# Designing a minibinder against a Streptomyces M23 peptidase

The target, peptidase M23 from an unclassified Streptomyces (possibly one domain of it): MTITKRATTRAGVLMATAAMALGGLATHAEARSANISSWNSKSDCNADSPYTFCLYYSPNAKNAPFRSKATKIGDLGTKKFTGSKPGGGQKVRNNAASAQNGTGCNVGIWYSPQYRGDSNWLAPLKGGNLTSWMRNNEASIAISDHTRCPGIGH

The starting design, a helical 90-residue minibinder: MSEILKKLLKKAEKVKDEKLRKEIKKEAKKLFKLVKELAKEAGYSEKEAKEIAEEAVEEVVEVKNPKKALDLIYYFKKQAKLAIKALKAQ

Modelled complex:
């Protein structure tokens, strides 16, 4: 009952029906894919920030962040969490628990480098916790392409 | 015209880039119509369909960066078109 505004607008529900149908057509038969959009992006990666996406050491966008302005990162092993909170200074690859999408575009997070394998997805300006099979296993992240979004082609 | 749509169009008037300003205004109107059509396809009344379309436009109003707002408009339009297609296939 406390989530009505964020997840349950009638517009949001109606449009989400199509996302389920599209998701079933867009994935490889072997790879798992999940929409992890759970809250509106805030703080580091909200609509007003300069960042495209952020990854966090802990669930719920907590502890050390990695904030990016890139449209795609094919190997998160080259990136480190920042700051003094738990996780700071550690490699991002295989070490994130949550993420936020700061763009008006879809964002994908992949198990393998170069945008391959299992994936988690964030709708525009949404944040979420990585699934159990992606948490601490993520290797790449990118803005997903539609007609106007910079990023990888799909 | 919806008051929320008027609000977005007035906000778009402040965008200095002429091409971006015109595109936001044009695409915002298309978004409103498309979400209203989706709601009607889903069985909502005319009044409810207007309110549902206003919810989508209000989310765009909340986005201060005009380029991100336009990207969100295109995303919602794509989702609405797919949803209409799915409902018509039932």
């Amino acid at each position: 009952m406390t989530i009505t505004k964020r997840a349950t607008t009638r517009a949001g529900v109606l449009m989400a029906t199509a996302a389920m149908a599209l998701g079933g057509l867009a994935t490889h038969a072997e790879a798992r894919s999940a929409n992890i959009s759970s809250w509106n992006s805030k703080s580091d990666c909200n609509a007003d920030s300069p960042y495209t996406f952020c990854l966090y050491y802990s669930p719920n966008a907590k502890n050390a962040p990695f904030r990016s302005k890139a449209t795609k990162i094919g190997d998160l092993g080259t990136k480190k969490f920042t700051g003094s909170k738990p996780g700071g200074g550690q490699k991002v690859r295989n070490n994130a628990a949550s993420a936020q999408n700061g763009t008006g575009c879809n964002v994908g997070i992949w198990y393998s480098p170069q945008y391959r394998g299992d994936s988690n997805w964030l709708a525009p300006l949404k944040g979420g916790n990585l699934t159990s099979w992606m948490r601490n296993n993520e290797a790449s992240i990118a803005i997903s392409d539609h007609t106007r979004c910079p990023g990888i082609g799909h | 015209m919806s008051e929320i749509l008027k609000k977005l169009l007035k906000k778009a008037e402040k965008v200095k880039d002429e091409k971006l300003r015109k595109e936001i205004k044009k695409e915002a109107k298309k978004l409103f119509k498309l979400v209203k059509e989706l709601a009607k396809e889903a069985g909502y009344s005319e009044k409810e369909a207007k309110e549902i379309a206003e919810e989508a436009v209000e989310e765009v109003v909340e986005v201060k960066n005009p380029k991100k707002a336009l990207d969100l408009i295109y995303y919602f339009k794509k989702q609405a078109k797919l949803a209409i297609k799915a409902l018509k296939a039932q």

The site includes the target's partly helical N-terminal stretch from Lys5 to Leu14. It also takes in loops at Asp48–Ser49, Gly102–Asn106, Ala123–Pro124 and His146–Cys149, and the strand residue Leu125.

Every structure and change in binding described here is computed, and none is measured. Each design is made from the best one so far, the incumbent, and compared with it.

## Helices 2, 3 and 4 of the binder

Design 1 combines A42T in helix 2, I52T in helix 3, and D71A and Y75V in helix 4. The starting design has no reliable placement on the target, so the old residues have no assignable contacts. Against it, predicted binding is weaker. The variant does not dock convincingly either, leaving no structural explanation.

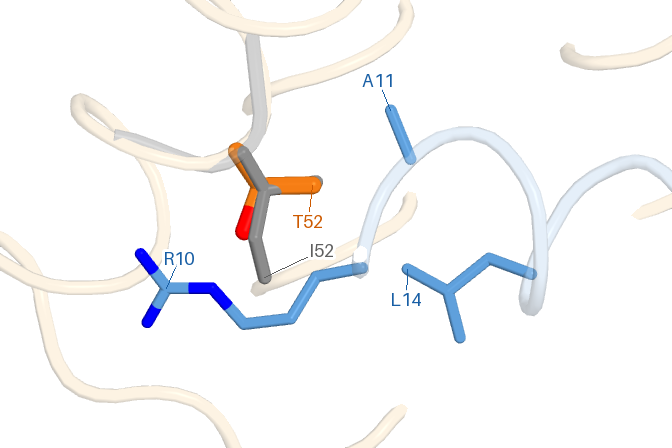
I52T near target Arg10, Ala11 and Leu14, with the binders overlaid and, as in every close-up, the old side chain gray, the new one orange and target residues blue. Dashes in these pictures mark polar contacts in a single prediction; the text counts only contacts that most of the models share.

Design 2 makes A42M alone, lengthening a small helix 2 side chain with no established partner. Modelled engagement of the target wanes. The binder's position remains uncertain, so contacts cannot say why.

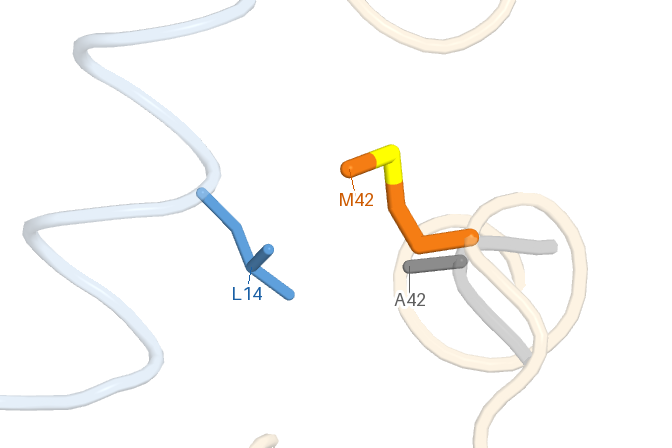
A42M near target Leu14.

Design 3, E55I, replaces an acid in helix 3, also without a known partner, with a branched hydrocarbon. In simulations, it is predicted to bind less favorably than the incumbent. Again no dependable complex emerges, and the starting design stays.

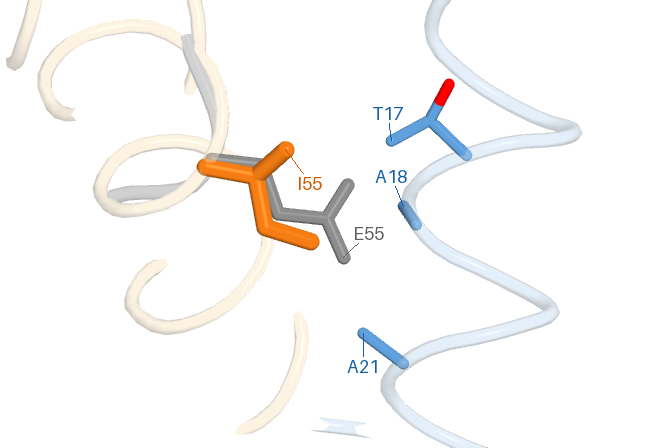
E55I near target Thr17, Ala18 and Ala21, with the binders overlaid.

Design 4 joins I52D in helix 3 with L70I, D71Q and F76Y in helix 4, none of them positions with defined contacts. The set is predicted to enhance affinity, and all four edits are carried forward.

A credible interface now appears. Binder Asp52 lies against target Arg10 and Ala11, forming a salt bridge with the arginine and a hydrogen bond to the alanine's backbone. Binder Ile70 rests on target Arg148, while binder Tyr76 only grazes target Met15. Binder Gln71 hydrogen-bonds to the backbone of target Gly104 and Arg148 and also packs against target Cys105 and Cys149. An amide can both donate and accept hydrogen bonds, which suits exposed loop backbone, but no single edit can take the credit.

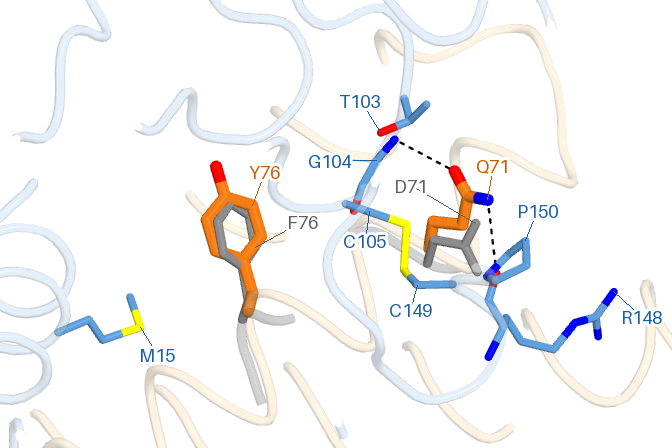
D71Q and F76Y with target Met15, Gly104, Cys105, Arg148 and Cys149.

## Around target Arg10 and Arg148

Design 5 makes L20I and L38F in helix 2, along with D52N and L72K. Binder Leu20 brushes target Arg148, and binder Leu38 packs against target Ala11, Leu14 and Met15. Binder Asp52 pairs with target Arg10, while binder Leu72, in helix 4, lies on target Pro124 and shares a backbone hydrogen bond with target Gly104.

The set appears to compromise predicted binding severely, and the binder no longer has a clear placement. Removing the acid and putting a charge against a proline ring are both plausible costs, though they cannot be separated from the other edits.

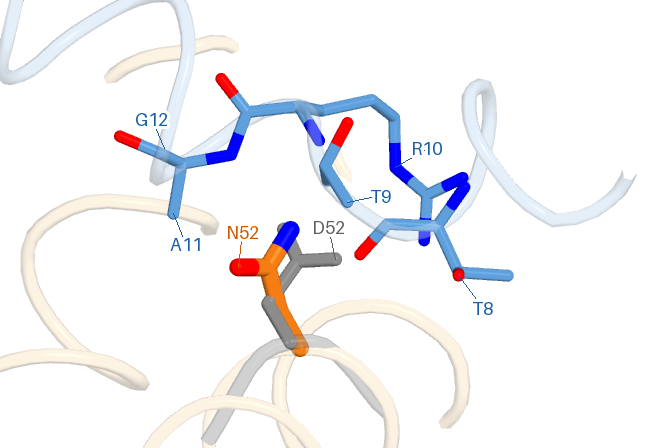
D52N overlaid on the earlier pose, near target Thr9, Arg10 and Ala11.

Design 6 combines E23K in helix 2 with Q71Y, L72F and Q79K in helix 4. Binder Glu23 forms a salt bridge with target Arg148, and binder Gln71 links that residue's backbone to target Gly104. Binder Leu72 and Gln79 lie against target Pro124 and Met15, respectively.

Against the incumbent, predicted binding is much weaker, with no trustworthy docking. Lysine may be repelled by the arginine, and two aromatic rings may crowd the loops, but neither effect is isolated.

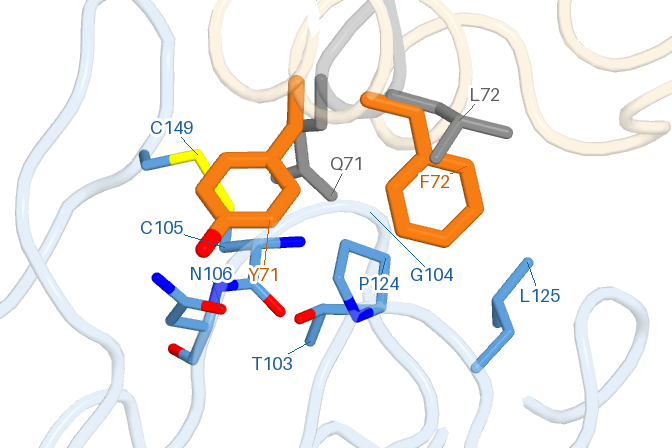
Q71Y and L72F overlaid on the earlier pose, near target Gly104, Cys105, Pro124 and Cys149.

Design 7 is E48R in helix 3. Binder Glu48 packs against target Arg10 and hydrogen-bonds to it through its own backbone. Modelled engagement falls sharply, and the defined complex is lost. Arginine could offer the same backbone bond, so the side chain is the likely problem: it brings positive charge to a target stretch already carrying Lys5, Arg6 and Arg10.

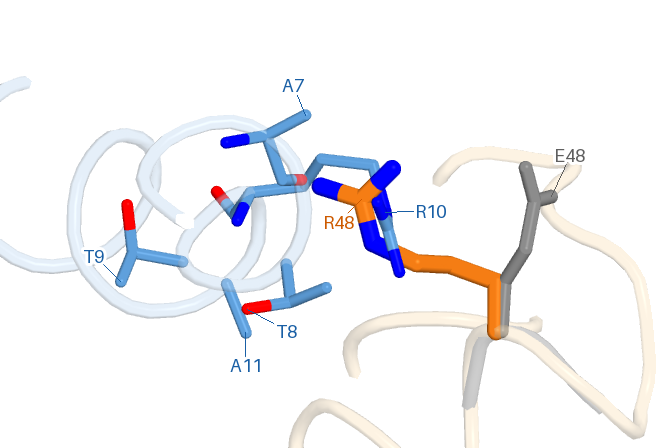
E48R overlaid on the earlier pose, near target Thr9, Arg10 and Ala11.

Design 8, D52E, adds one methylene to the binder acid that contacts target Arg10 and Ala11. In simulations, it is predicted to bind more favorably than the incumbent, and it takes over.

The binder shifts, and its Glu52 now packs against target Val13. The salt bridge and hydrogen bond at this position disappear, as do binder Glu48's contacts with target Arg10. These losses do not explain the gain; perhaps the longer side chain allows a better overall fit. Even a conservative edit can rearrange an interface.

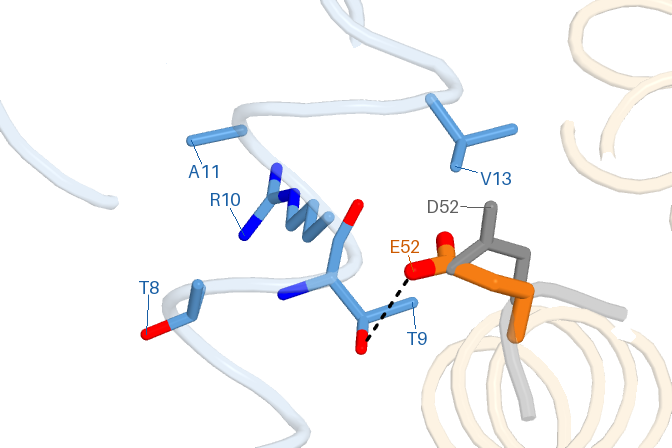
D52E with target Arg10, Ala11 and Val13.

## The N-terminal stretch and neighboring loops

Design 9 is E55Y. In the current pose, binder Glu55 packs against target Arg6 and Thr9 and forms a salt bridge with the arginine. The edit is predicted to reduce affinity greatly, and the binder has no settled position. A bulky neutral ring probably suits this basic surface less well than an acid. Isoleucine also fared worse here, although in an undocked design.

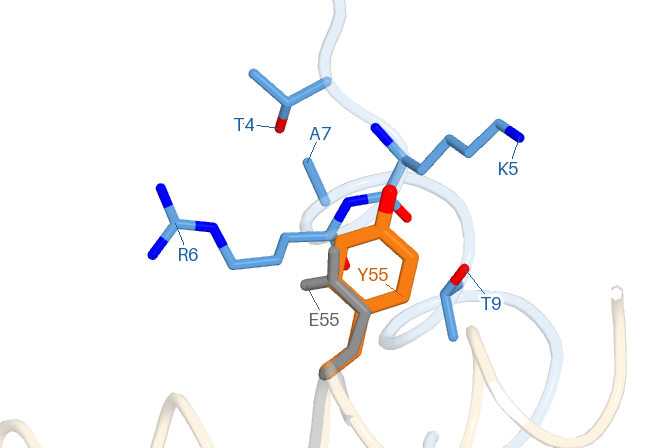
E55Y overlaid on the earlier pose, near target Lys5, Arg6 and Thr9.

Design 10 changes helix 4 with Q71W, L72M, Y74R and Q79N. Binder Gln71 hydrogen-bonds to target Gly104 and packs against target Cys105. Binder Leu72 and Tyr74 rest on target Pro124 and Arg148, respectively, and binder Gln79 skims target Leu14.

The calculations suggest badly compromised binding, with no reliable complex. Tryptophan may be too large between the loops, and Y74R sets one arginine against another, but the blame remains shared.

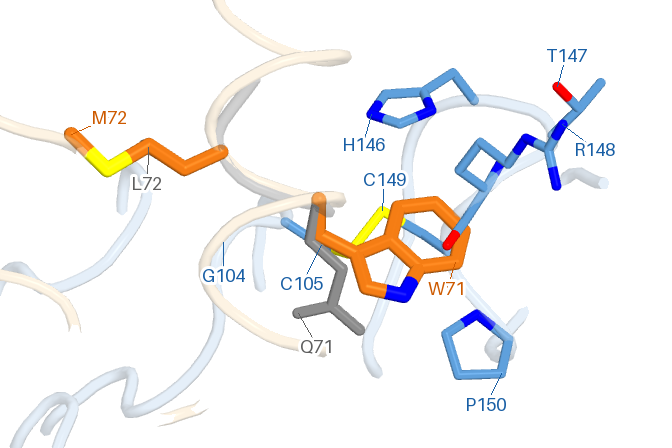
Q71W and L72M overlaid on the earlier pose, near target Gly104, Cys105, Arg148 and Cys149.

Design 11 is A56D, at a helix 3 position in slight contact with target Leu14. Relative to the incumbent, predicted binding is far weaker, and the placement becomes uncertain. A carboxylate beside leucine would likely shed water without gaining a polar partner, and aspartate is also a poorer helix former than alanine. A nearby basic stretch does not make every position suitable for an acid.

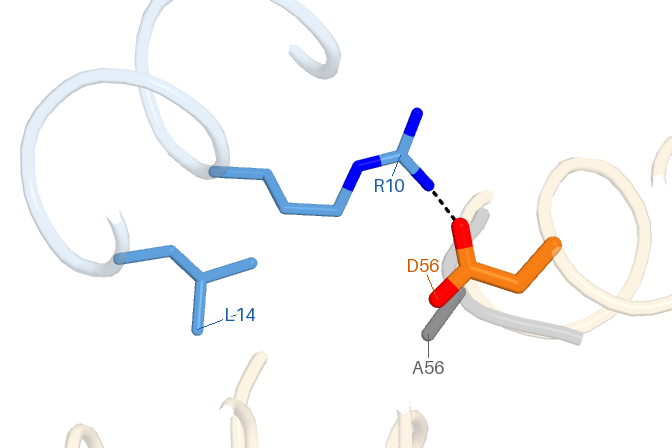
A56D with target Arg10 and Leu14.

Design 12 is K68V in helix 4. Binder Lys68 hydrogen-bonds to the backbone of target Asn46, Ser49, Tyr51 and Gly102, and packs against target Ala47 and Gly102. Modelled engagement intensifies greatly, making this the incumbent.

Binder Val68 packs against target Thr103 and Leu125. Elsewhere, binder Tyr44 gains a hydrogen bond to the backbone of target Lys5, while binder Glu55 loses its salt bridge with target Arg6. A compact nonpolar side chain probably seats better here, whereas lysine's hydrogen bonds may not repay the cost of desolvating and immobilizing it.

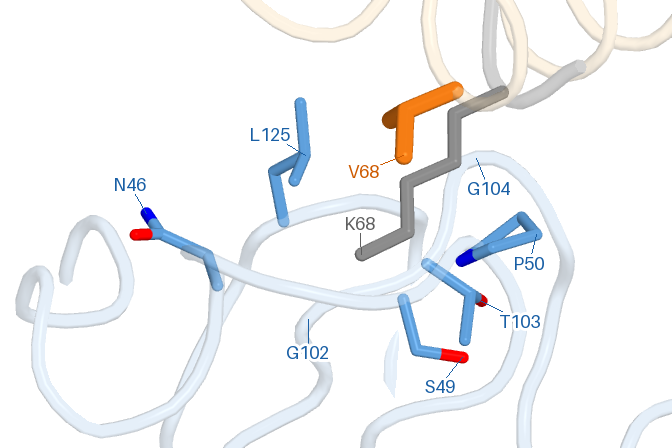
K68V with target Asn46, Ser49, Gly102, Thr103 and Leu125.

## Helix 4 and the loop after helix 2

Design 13, Y75Q, replaces the binder ring that lies on target Pro124. In simulations, it is predicted to bind far less favorably than the incumbent and finds no convincing pose. Aromatic faces stack well against proline, and a flexible amide probably cannot supply that surface. Valine was tried here only among other edits, before any pose existed.

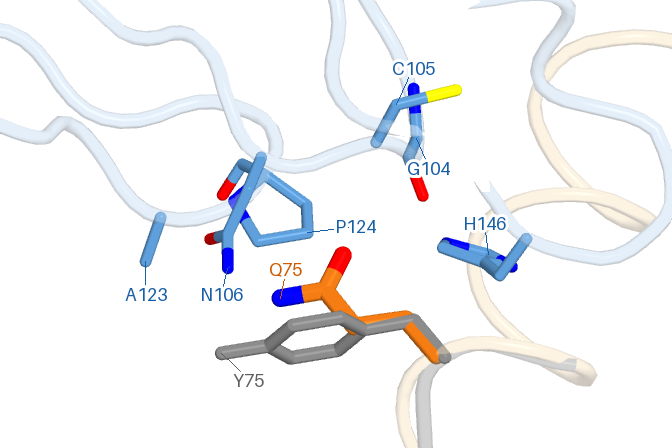
Y75Q overlaid on the earlier pose, near target Asn106, Ala123 and Pro124.

Design 14 combines Y44R, E52N, I70F and L82A. Binder Tyr44, in the loop after helix 2, packs against target Lys5 and Arg6 and hydrogen-bonds to their backbone. Binder Glu52 now just grazes target Thr9 and Ala11, binder Ile70 rests on target Arg148, and binder Leu82 in helix 4 has no lasting contact. Together, the edits are predicted to reduce affinity substantially.

The binder docks differently. Its Arg44 meets target Leu14 and its Phe70 meets target Pro150. Its Asn52 brushes target Arg10, Ala11 and Leu14, and its Ala82 brushes target Leu22. Binder Leu38, Tyr74 and Tyr75 gain contacts with target Met15, Pro150 and Asn106, respectively, but binder Glu23 and Gln71 both release target Arg148. The new contacts apparently fail to replace the hold on that arginine and the N-terminal backbone.

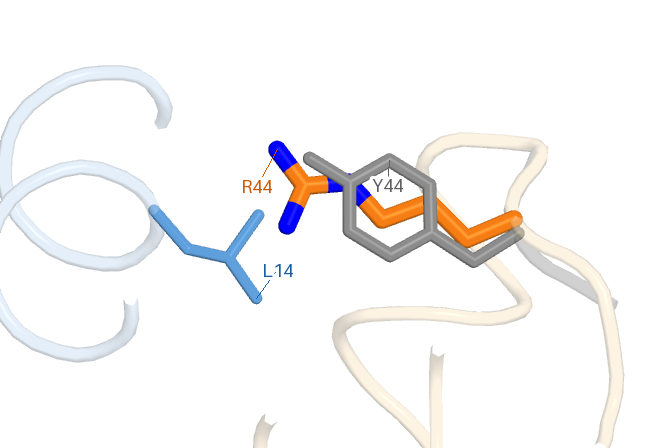
Y44R near target Leu14, with the binders overlaid.

Design 15 makes Y44W, with L72H, Y74N and A80L in helix 4. Binder Tyr44 holds target Lys5 and Arg6, binder Leu72 lies on target Pro124, and binder Tyr74 covers target Thr147 and Arg148. Binder Ala80 has no persistent partner.

Computed binding appears to suffer heavily, and no dependable pose remains. Losing the hydroxyl at position 44 and making two packing residues more polar could each contribute.

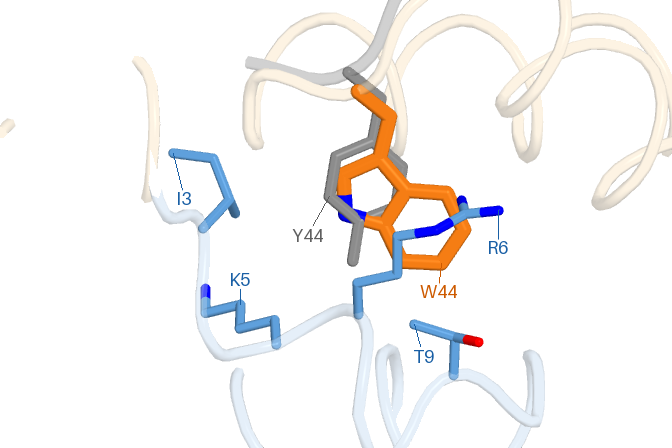
Y44W overlaid on the earlier pose, near target Lys5, Arg6 and Thr9.

Design 16, V68Q, changes the binder side chain packed against target Thr103 and Leu125. Against the incumbent, predicted binding is much weaker, and the docking becomes unreliable. Glutamine, like lysine, is long and polar at its tip, which supports the inference that this spot prefers a short nonpolar group.

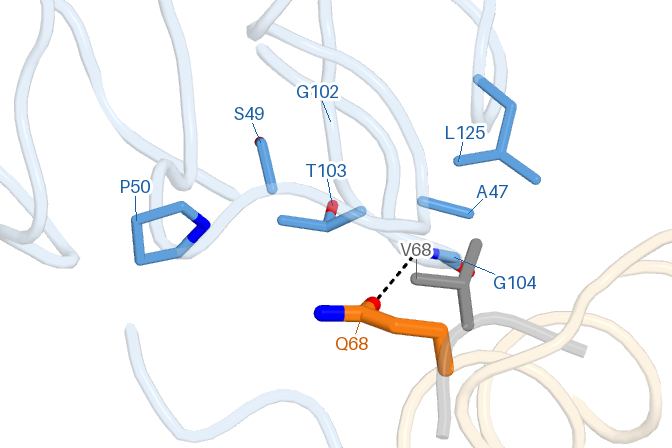
V68Q overlaid on the earlier pose, near target Gly102, Thr103 and Leu125.

## What this target wants from a binder

Design 12 is the best overall, carrying I52E, K68V, L70I, D71Q and F76Y relative to the start. It is predicted to bind far better than the starting design, through a well-defined modelled interface.

Its sequence: MSEILKKLLKKAEKVKDEKLRKEIKKEAKKLFKLVKELAKEAGYSEKEAKEEAEEAVEEVVEVKNPKVAIQLIYYYKKQAKLAIKALKAQ

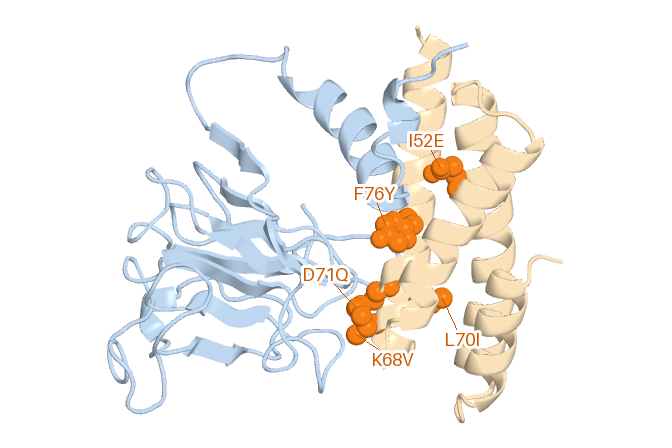
The whole final complex, with the target pale blue, the binder pale orange and side chains that differ from the start as orange spheres.

The predictions favor an interface carried mainly by binder helix 4. Single edits support a compact nonpolar residue at 68, against target Thr103 and Leu125, and an aromatic ring at 75, against target Pro124, where binder Leu72 also packs. Binder Gln71 supplies an amide for the backbone of target Gly104 and Arg148. That arginine is also held by the binder's acidic Glu23, aliphatic Ile70 and aromatic Tyr74. Positions 23, 70, 71, 72 and 74 changed only in groups, so their individual preferences are less certain.

At the target's N-terminal stretch, the models favor binder Tyr44 against the Lys5 and Arg6 backbone, again without an isolated test, and binder Glu48 in a salt bridge with target Arg6. They prefer glutamate to aspartate at binder position 52, although it makes little direct contact.

The predictions argue against positive charge at binder position 48, isoleucine or tyrosine at 55, an acid at 56, long polar side chains at 68 and an amide in place of the ring at 75. More tentatively, they discourage large aromatics at 71 and basic residues facing target Arg148.